Mutations in a minibinder against a phosphoesterase HXTX domain-containing protein

Target, from Candidatus Brennerbacteria: MDTQRVFLAILIPDTVKQKIGRNVQKEITTCKQAHWIPQKNWHVTVLPPQYWNEDDIRYRMDVLQDRITQQPFSITLSKIELGPNKRNPRMVWVVGEPSVEYDSCVKQVISILRESEVEPERIKQNRENIVHITLARFPAIFSSRMQWTDKIIHETFPVDHIELWHVDLKRTGAEYTQIGNIQFVNDK

Starting binder, 64 residues: MSKEDLYKVVDEISSKAMKYEHSFKNKKELEKFIKKEIAEHRKNYPISESEKREIIREITDAIF

In silico complex, binder last:
């Protein structure tokens, strides 16, 4: 069976993406060593990339939808900066305010998937449960060449589901295709 | 080689690698690609073994 590269993500509303895009519009052209992720691909990760075959995808999405108890919540984005740390940055990212609801969502997804597996350690998880959107990557040796000033923002949006995306490799770059979703539960 | 030449080599190889980043299943495949690119650049640059290790690390950390 063929495996697919898939991940679970929270979608960013187009209006929020447009506001982020305007904030980094200049830097897209001036930070030449940065590899910028297309705006259509921006997201908040819930489950990092996994390699699942079609049967596993079907089974795991069914189990997630059956067992998820996460209720809708909001995310607030607060800053665009270099990351993941200030000493040796290698990405441009948007960071959000700490969110107990986002943390609960990530942990719930991991727990449900691992409980249904013979080999739970095959389910990969985020290194850190920080609300963030990766906008660009670059080799760290170019960090001193990045003409970057942190940008303070305040963008709040609702989250009522997560989506499973398939990574499709095209000549023009990665394309993400939605192949499923998990709706959050009201009044549980 | 000079620091500027090192930056140029890293920039050229990383740009190629990031175009195909989803084609590399693991660090070993990426490192194999980077080593091949370094061999090609050695035709024009005196890349030492320590500089080779630095180039591999810088690009691998940015992708993985």
């Amino acid at each position: 069976m063929d495996t697919q590269r898939v991940f679970l993500a929270i979608l960013i509303p187009d209006t929020v993406k447009q506001k982020i895009g305007r904030n980094v519009q200049k830097e897209i052209t001036t930070c030449k060593q940065a590899h910028w992720i297309p705006q259509k691909n921006w997201h908040v990760t819930v489950l990092p990339p996994q390699y699942w075959n079609e049967d596993d995808i079907r089974y795991r999405m069914d189990v997630l939808q059956d067992r998820i108890t996460q209720q809708p919540f909001s995310i607030t984005l607060s800053k665009i900066e270099l990351g993941p740390n200030k000493r040796n940055p290698r990405m441009v990212w948007v960071v959000g305010e700490p969110s107990v609801e986002y943390d609960s969502c990530v942990k719930q997804v991991i727990s449900i998937l691992r409980e249904s597996e013979v080999e739970p350690e095959r389910i990969k998880q985020n290194r850190e449960n920080i609300v963030h959107i990766t906008l660009a990557r670059f080799p760290a040796i170019f960090s001193s060449r990045m003409q970057w000033t942190d940008k303070i923002i305040h963008e709040t949006f609702p989250v009522d589901h997560i989506e499973l995306w398939h990574v499709d490799l095209k000549r023009t770059g990665a394309e993400y295709t939605q192949i499923g979703n998990i709706q959050f539960v009201n009044d549980k | 080689m000079s620091k500027e030449d090192l930056y140029k080599v890293v920039d050229e190889i990383s740009s190629k690698a990031m175009k195909y980043e989803h084609s590399f299943k693991n660090k070993k495949e990426l490192e194999k690609f980077i080593k091949k690119e370094i061999a090609e650049h050695r035709k024009n640059y005196p890349i030492s073994e320590s500089e080779k290790r630095e180039i591999i690390r810088e690009i691998t950390d940015a992708i993985f």

The site includes target residues F138 and P139 and the largely nonpolar helical surface that follows, made of A140, I141, F142 and R145. Helix 1 of the starting binder lies across this patch through Y7, V10, D11, S14 and M18, while E58 in helix 3 hydrogen-bonds to its backbone. Elsewhere, binder H22 meets target R5 and V167, and binder D61 meets target R90. All structures and binding effects described here are computed, and none is an experimental observation.

1. The first mutant combines V to N at position 10, in helix 1, with F to E at position 64, the C-terminus, and is far less likely to bind, by the model. Binder V10 sits against target P139, I141 and F142, whereas binder F64 only grazes target R127. The mutant cannot be placed reliably on the target. A polar amide in that nonpolar cluster is a plausible cause, but the effects of the two mutations cannot be separated. Neither is kept.

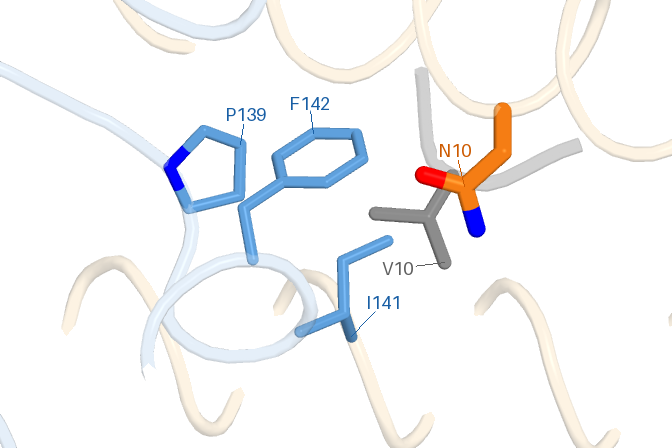
V to N at position 10, with the old side chain in gray, the new one in orange, and target P139, I141 and F142 in blue. Only one of the repeated predictions is pictured each time, with dashes for its possible hydrogen bonds; some don't hold up in repeat predictions, and the text doesn't count them.

2. With F to Y at position 64, predicted binding is essentially unchanged. The marginal contact with target R127 becomes a hydrogen bond from the binder's backbone. That bond does not use the added hydroxyl, which may be why tyrosine offers no advantage. F64 stays.

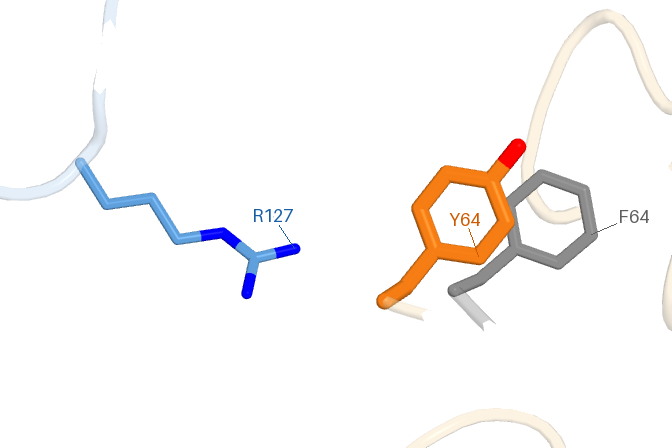
F to Y at position 64, beside target R127.

3. S to I at position 14 is strongly disfavored by the calculation. The small serine in helix 1 rests against target P139, and with isoleucine there the model finds no dependable bound arrangement. The helix probably approaches the target too closely at this point to accept a larger, branched side chain. The starting sequence remains the best design so far.

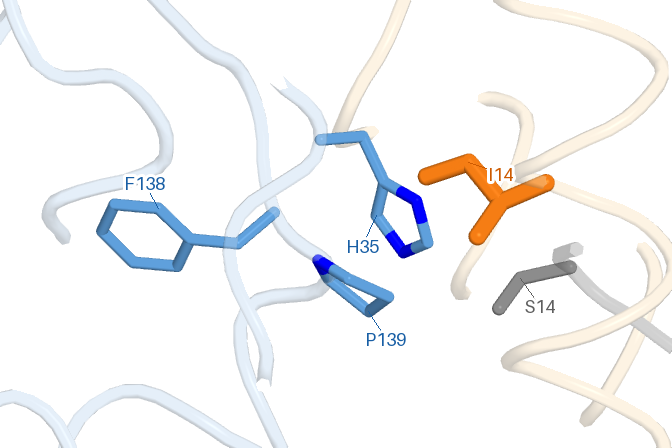
S to I at position 14, with target H35, F138 and P139.

4. Pairing D to E at position 11 with E to S at position 54 makes little difference to predicted binding. In helix 1, the longer E11 keeps the contact with target F142 and also reaches target Q33. In helix 3, S54 gives up a glancing contact with target I141. Both changes may be minor, or they may offset each other. Neither is carried forward.

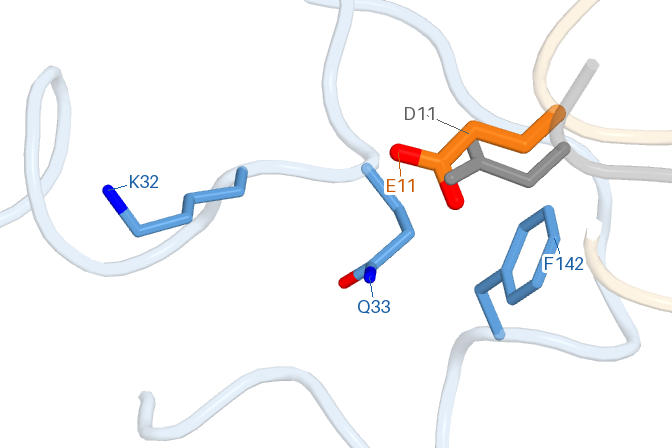
D to E at position 11, with target K32, Q33 and F142.

5. D to V at position 11 is predicted to weaken binding. Aspartate and valine both lie against target F142, so the contacts do not explain the loss. A nonpolar residue might seem suited to an aromatic neighbor, but beta-branched valine is a relatively poor helix former and may fit awkwardly here. D11 is retained.

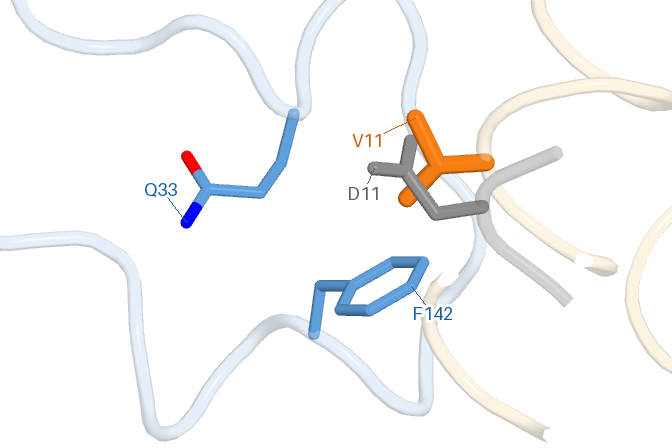
D to V at position 11, with target Q33 and F142.

6. On combining E to W at position 4 with D to Q at position 61, the modelled interface deteriorates. Position 4, in helix 1, has no lasting contact with the target as either residue. Position 61, in helix 3, keeps its backbone hydrogen bond to target R90, and binder E21 even gains a hydrogen bond to target Y176. These contacts leave the decline unexplained. An exposed tryptophan or the loss of negative charge near target R90 could contribute, and both mutations are dropped.

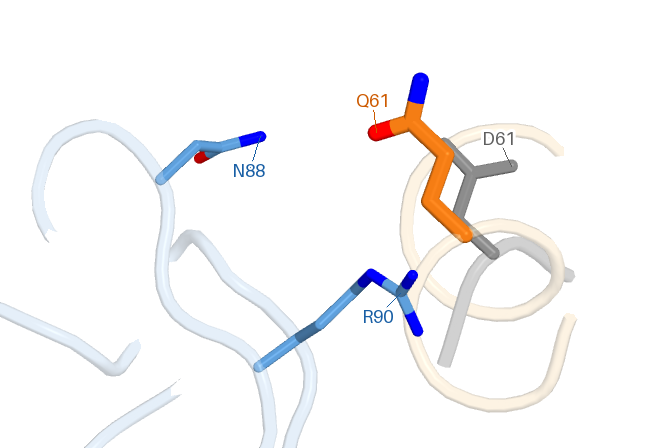
D to Q at position 61, with target N88 and R90.

7. A mutant carrying Y to L at position 7 and K to R at position 25 is more likely to bind, by the model. In helix 1, L7 preserves the tyrosine's contacts with target I141 and F142 but no longer reaches R145. Loop residue K25 has no persistent partner, whereas R25 lies against target Y51, a pairing that suits the flat, cationic end of arginine. This mutant alone does not show which mutation matters. Both enter the best design so far.

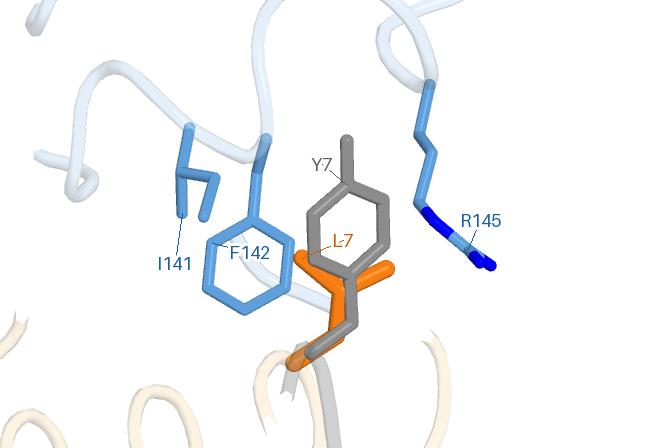
Y to L at position 7, with target I141, F142 and R145.

8. E to Y at position 58 is neither favored nor disfavored by the calculation. The glutamate hydrogen-bonds to the backbone of target A140 and I141 and also leans on I141. Tyrosine loses those bonds but lies against both residues, so added nonpolar contact may compensate for the missing polar ones. The mutation is not adopted.

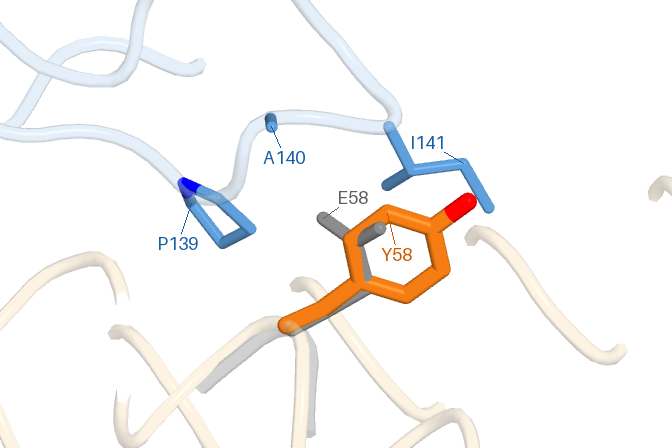
E to Y at position 58, with target P139, A140 and I141.

9. L to Y at position 7, which restores the starting residue while keeping R25, leaves predicted binding about level. Tyrosine covers target I141 and F142 as leucine does and regains R145, while the backbone of binder H22 gains a hydrogen bond to target R5. Since the two residues perform alike at position 7, the gain in mutant 7 probably comes mainly from R25. The best design so far keeps L7.

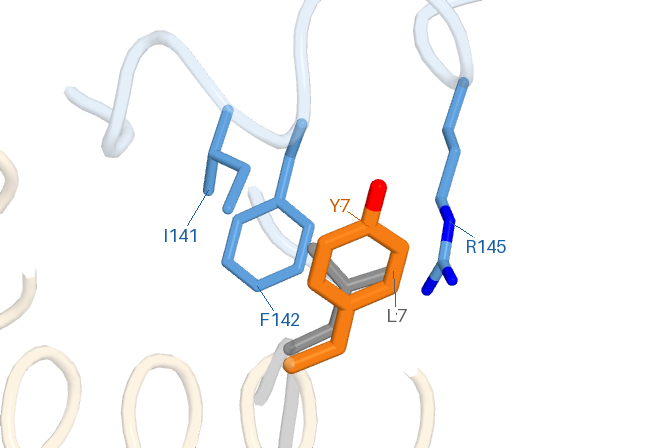
L to Y at position 7, with target I141, F142 and R145.

10. D to S at position 11 has no appreciable effect on computed binding. Serine still touches target F142. Binder K19 and Y20 gain hydrogen bonds to the backbone of target R171, and Y20 also settles against that residue, without a net benefit. Position 11 therefore appears not to need a negative charge. D11 stays in place.

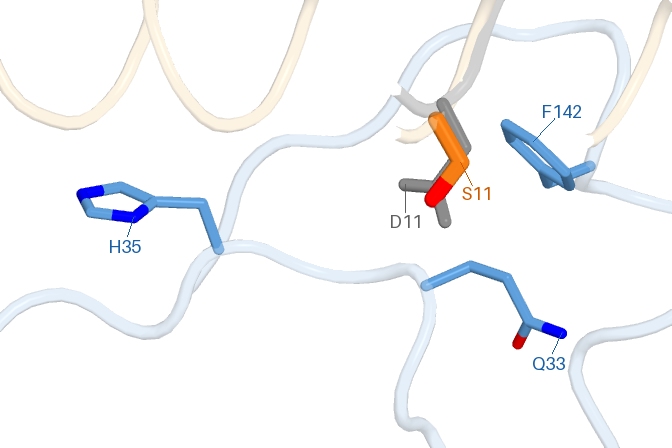
D to S at position 11, with target Q33, H35 and F142.

11. M to Q at position 18 is predicted to diminish binding sharply. In the best design so far, this helix 1 methionine nestles against target H35, R137 and F138, but the mutant has no reliable modelled position on the target. Glutamine is similar in length, so the likely problem is polarity: its amide would have to shed water in a spot suited to a nonpolar side chain. M18 is retained.

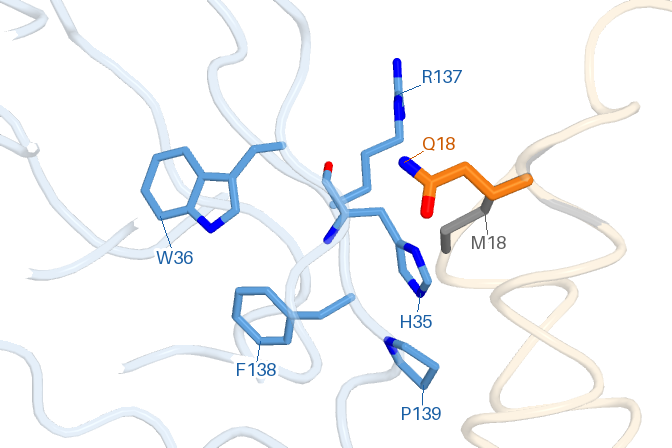
M to Q at position 18, with the mutant overlaid on the earlier design's pose beside target H35, W36, R137, F138 and P139.

12. E to Q at position 58 is predicted to strengthen binding. Like glutamate, glutamine hydrogen-bonds to the backbone of target A140 and I141 and rests on I141. The new contacts lie elsewhere: binder E21 forms a salt bridge with target R137, and the backbone of binder H22 bonds to target R5. A neutral amide may be easier than a carboxylate to bury beside this nonpolar patch, while keeping the bonds that tyrosine loses. Q58 joins the best design so far.

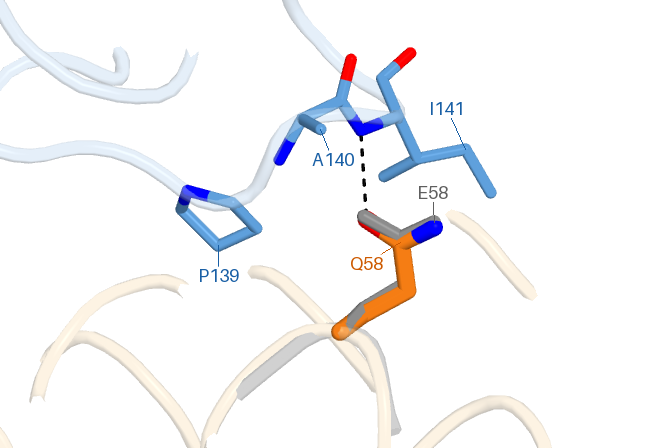
E to Q at position 58, with target P139, A140 and I141.

13. K to E at position 52 leaves the design about as likely to bind, by the model. Neither residue at this helix 3 position engages the target steadily, which is consistent with a charge reversal having little effect. K52 is kept.

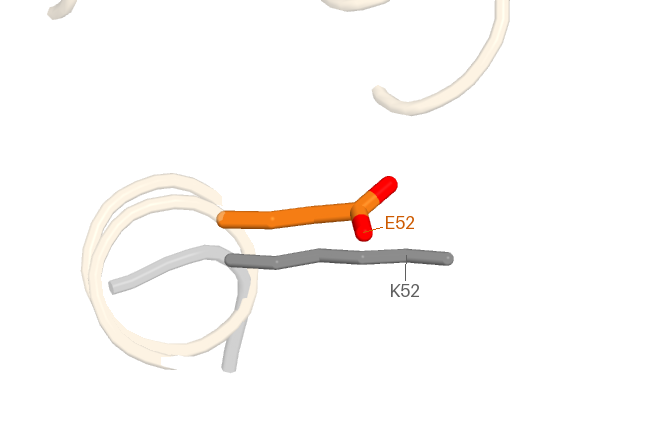
K to E at position 52, with no target residue near enough to be drawn.

14. R to M at position 25 is disfavored by the calculation. Methionine still contacts target Y51, but the backbone hydrogen bond from binder F64 to target R127 is lost. Touching Y51 seems insufficient, and the earlier lysine suggests that charge alone is too. The guanidinium group of arginine may be preferred because it can both stack on the ring and present a cation to it. R25 remains.

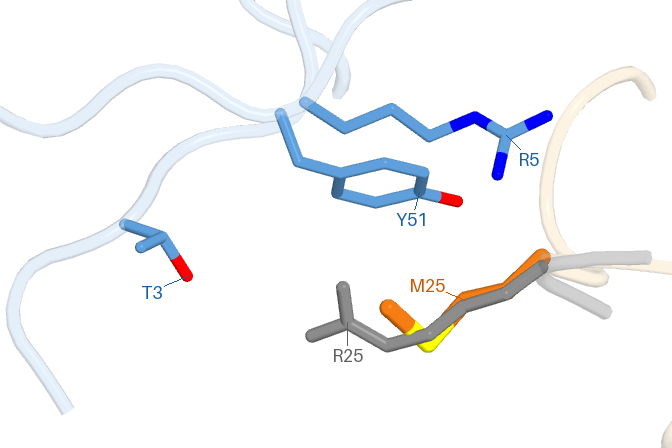
R to M at position 25, with target T3, R5 and Y51.

15. With I to V at position 63, the modelled interface improves. Both residues, at the end of helix 3, only brush target R137, so the local contact does not explain the gain. Binder L6 now meets target I141, and binder Y20 meets target R171 and T172. Meanwhile, binder M18 loses contact with target F138, and the E21 salt bridge and H22 backbone bond seen in mutant 12 disappear. The smaller side chain may let the binder settle differently on the site. V63 is carried forward.

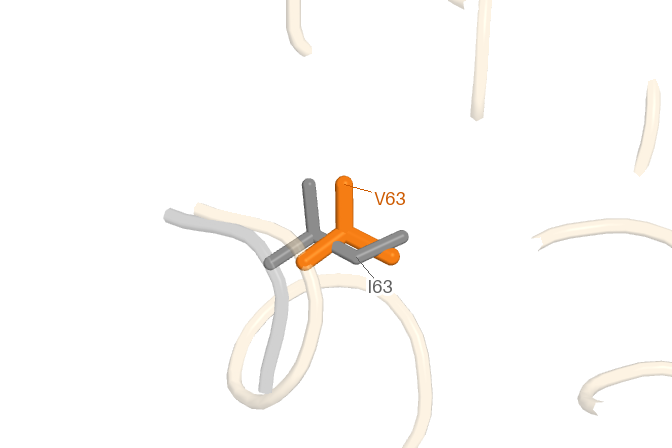
I to V at position 63, with no target residue close enough to be shown.

The best design overall carries Y to L at position 7, K to R at position 25, E to Q at position 58 and I to V at position 63. By the model, it is far more likely to bind than the starting design, and its interface is predicted with confidence.

Final binder: MSKEDLLKVVDEISSKAMKYEHSFRNKKELEKFIKKEIAEHRKNYPISESEKREIIRQITDAVF

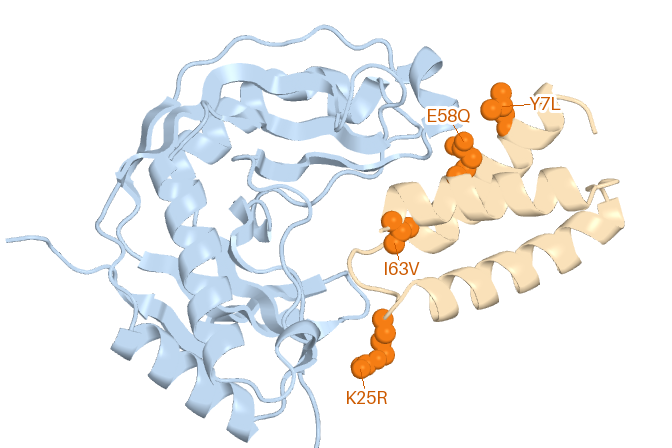
The whole final complex, with the target in pale blue, the binder in pale orange and the side chains that differ from the start as orange spheres.

Against this target, the predictions favor a closely fitting, mostly nonpolar face on helix 1. Leucine or tyrosine at binder position 7 covers target I141 and F142, V10 and a small residue at position 14 meet target P139, and methionine at position 18 lies against target H35 and R137. Position 11 accepts aspartate, serine and probably glutamate.

Around this face, the calculation prefers arginine at position 25 against target Y51, a neutral hydrogen-bonding glutamine at position 58 against the backbone of target A140 and I141, and valine over isoleucine at position 63. Binder Y20, E21, H22 and F24 extend the modelled interface to target R171, N41, Y176 and R5, although no mutant tests them. Binder D61, A62 and F64 use their backbones to bond to target R90, R137 and R127, respectively.

The predictions argue most strongly against branched bulk at position 14 and a polar amide at position 18, and also against valine at position 11 and methionine at position 25. Asparagine at position 10 with glutamate at 64, and tryptophan at position 4 with glutamine at 61, are disfavored as pairs, the former strongly, with the share of each mutation unresolved.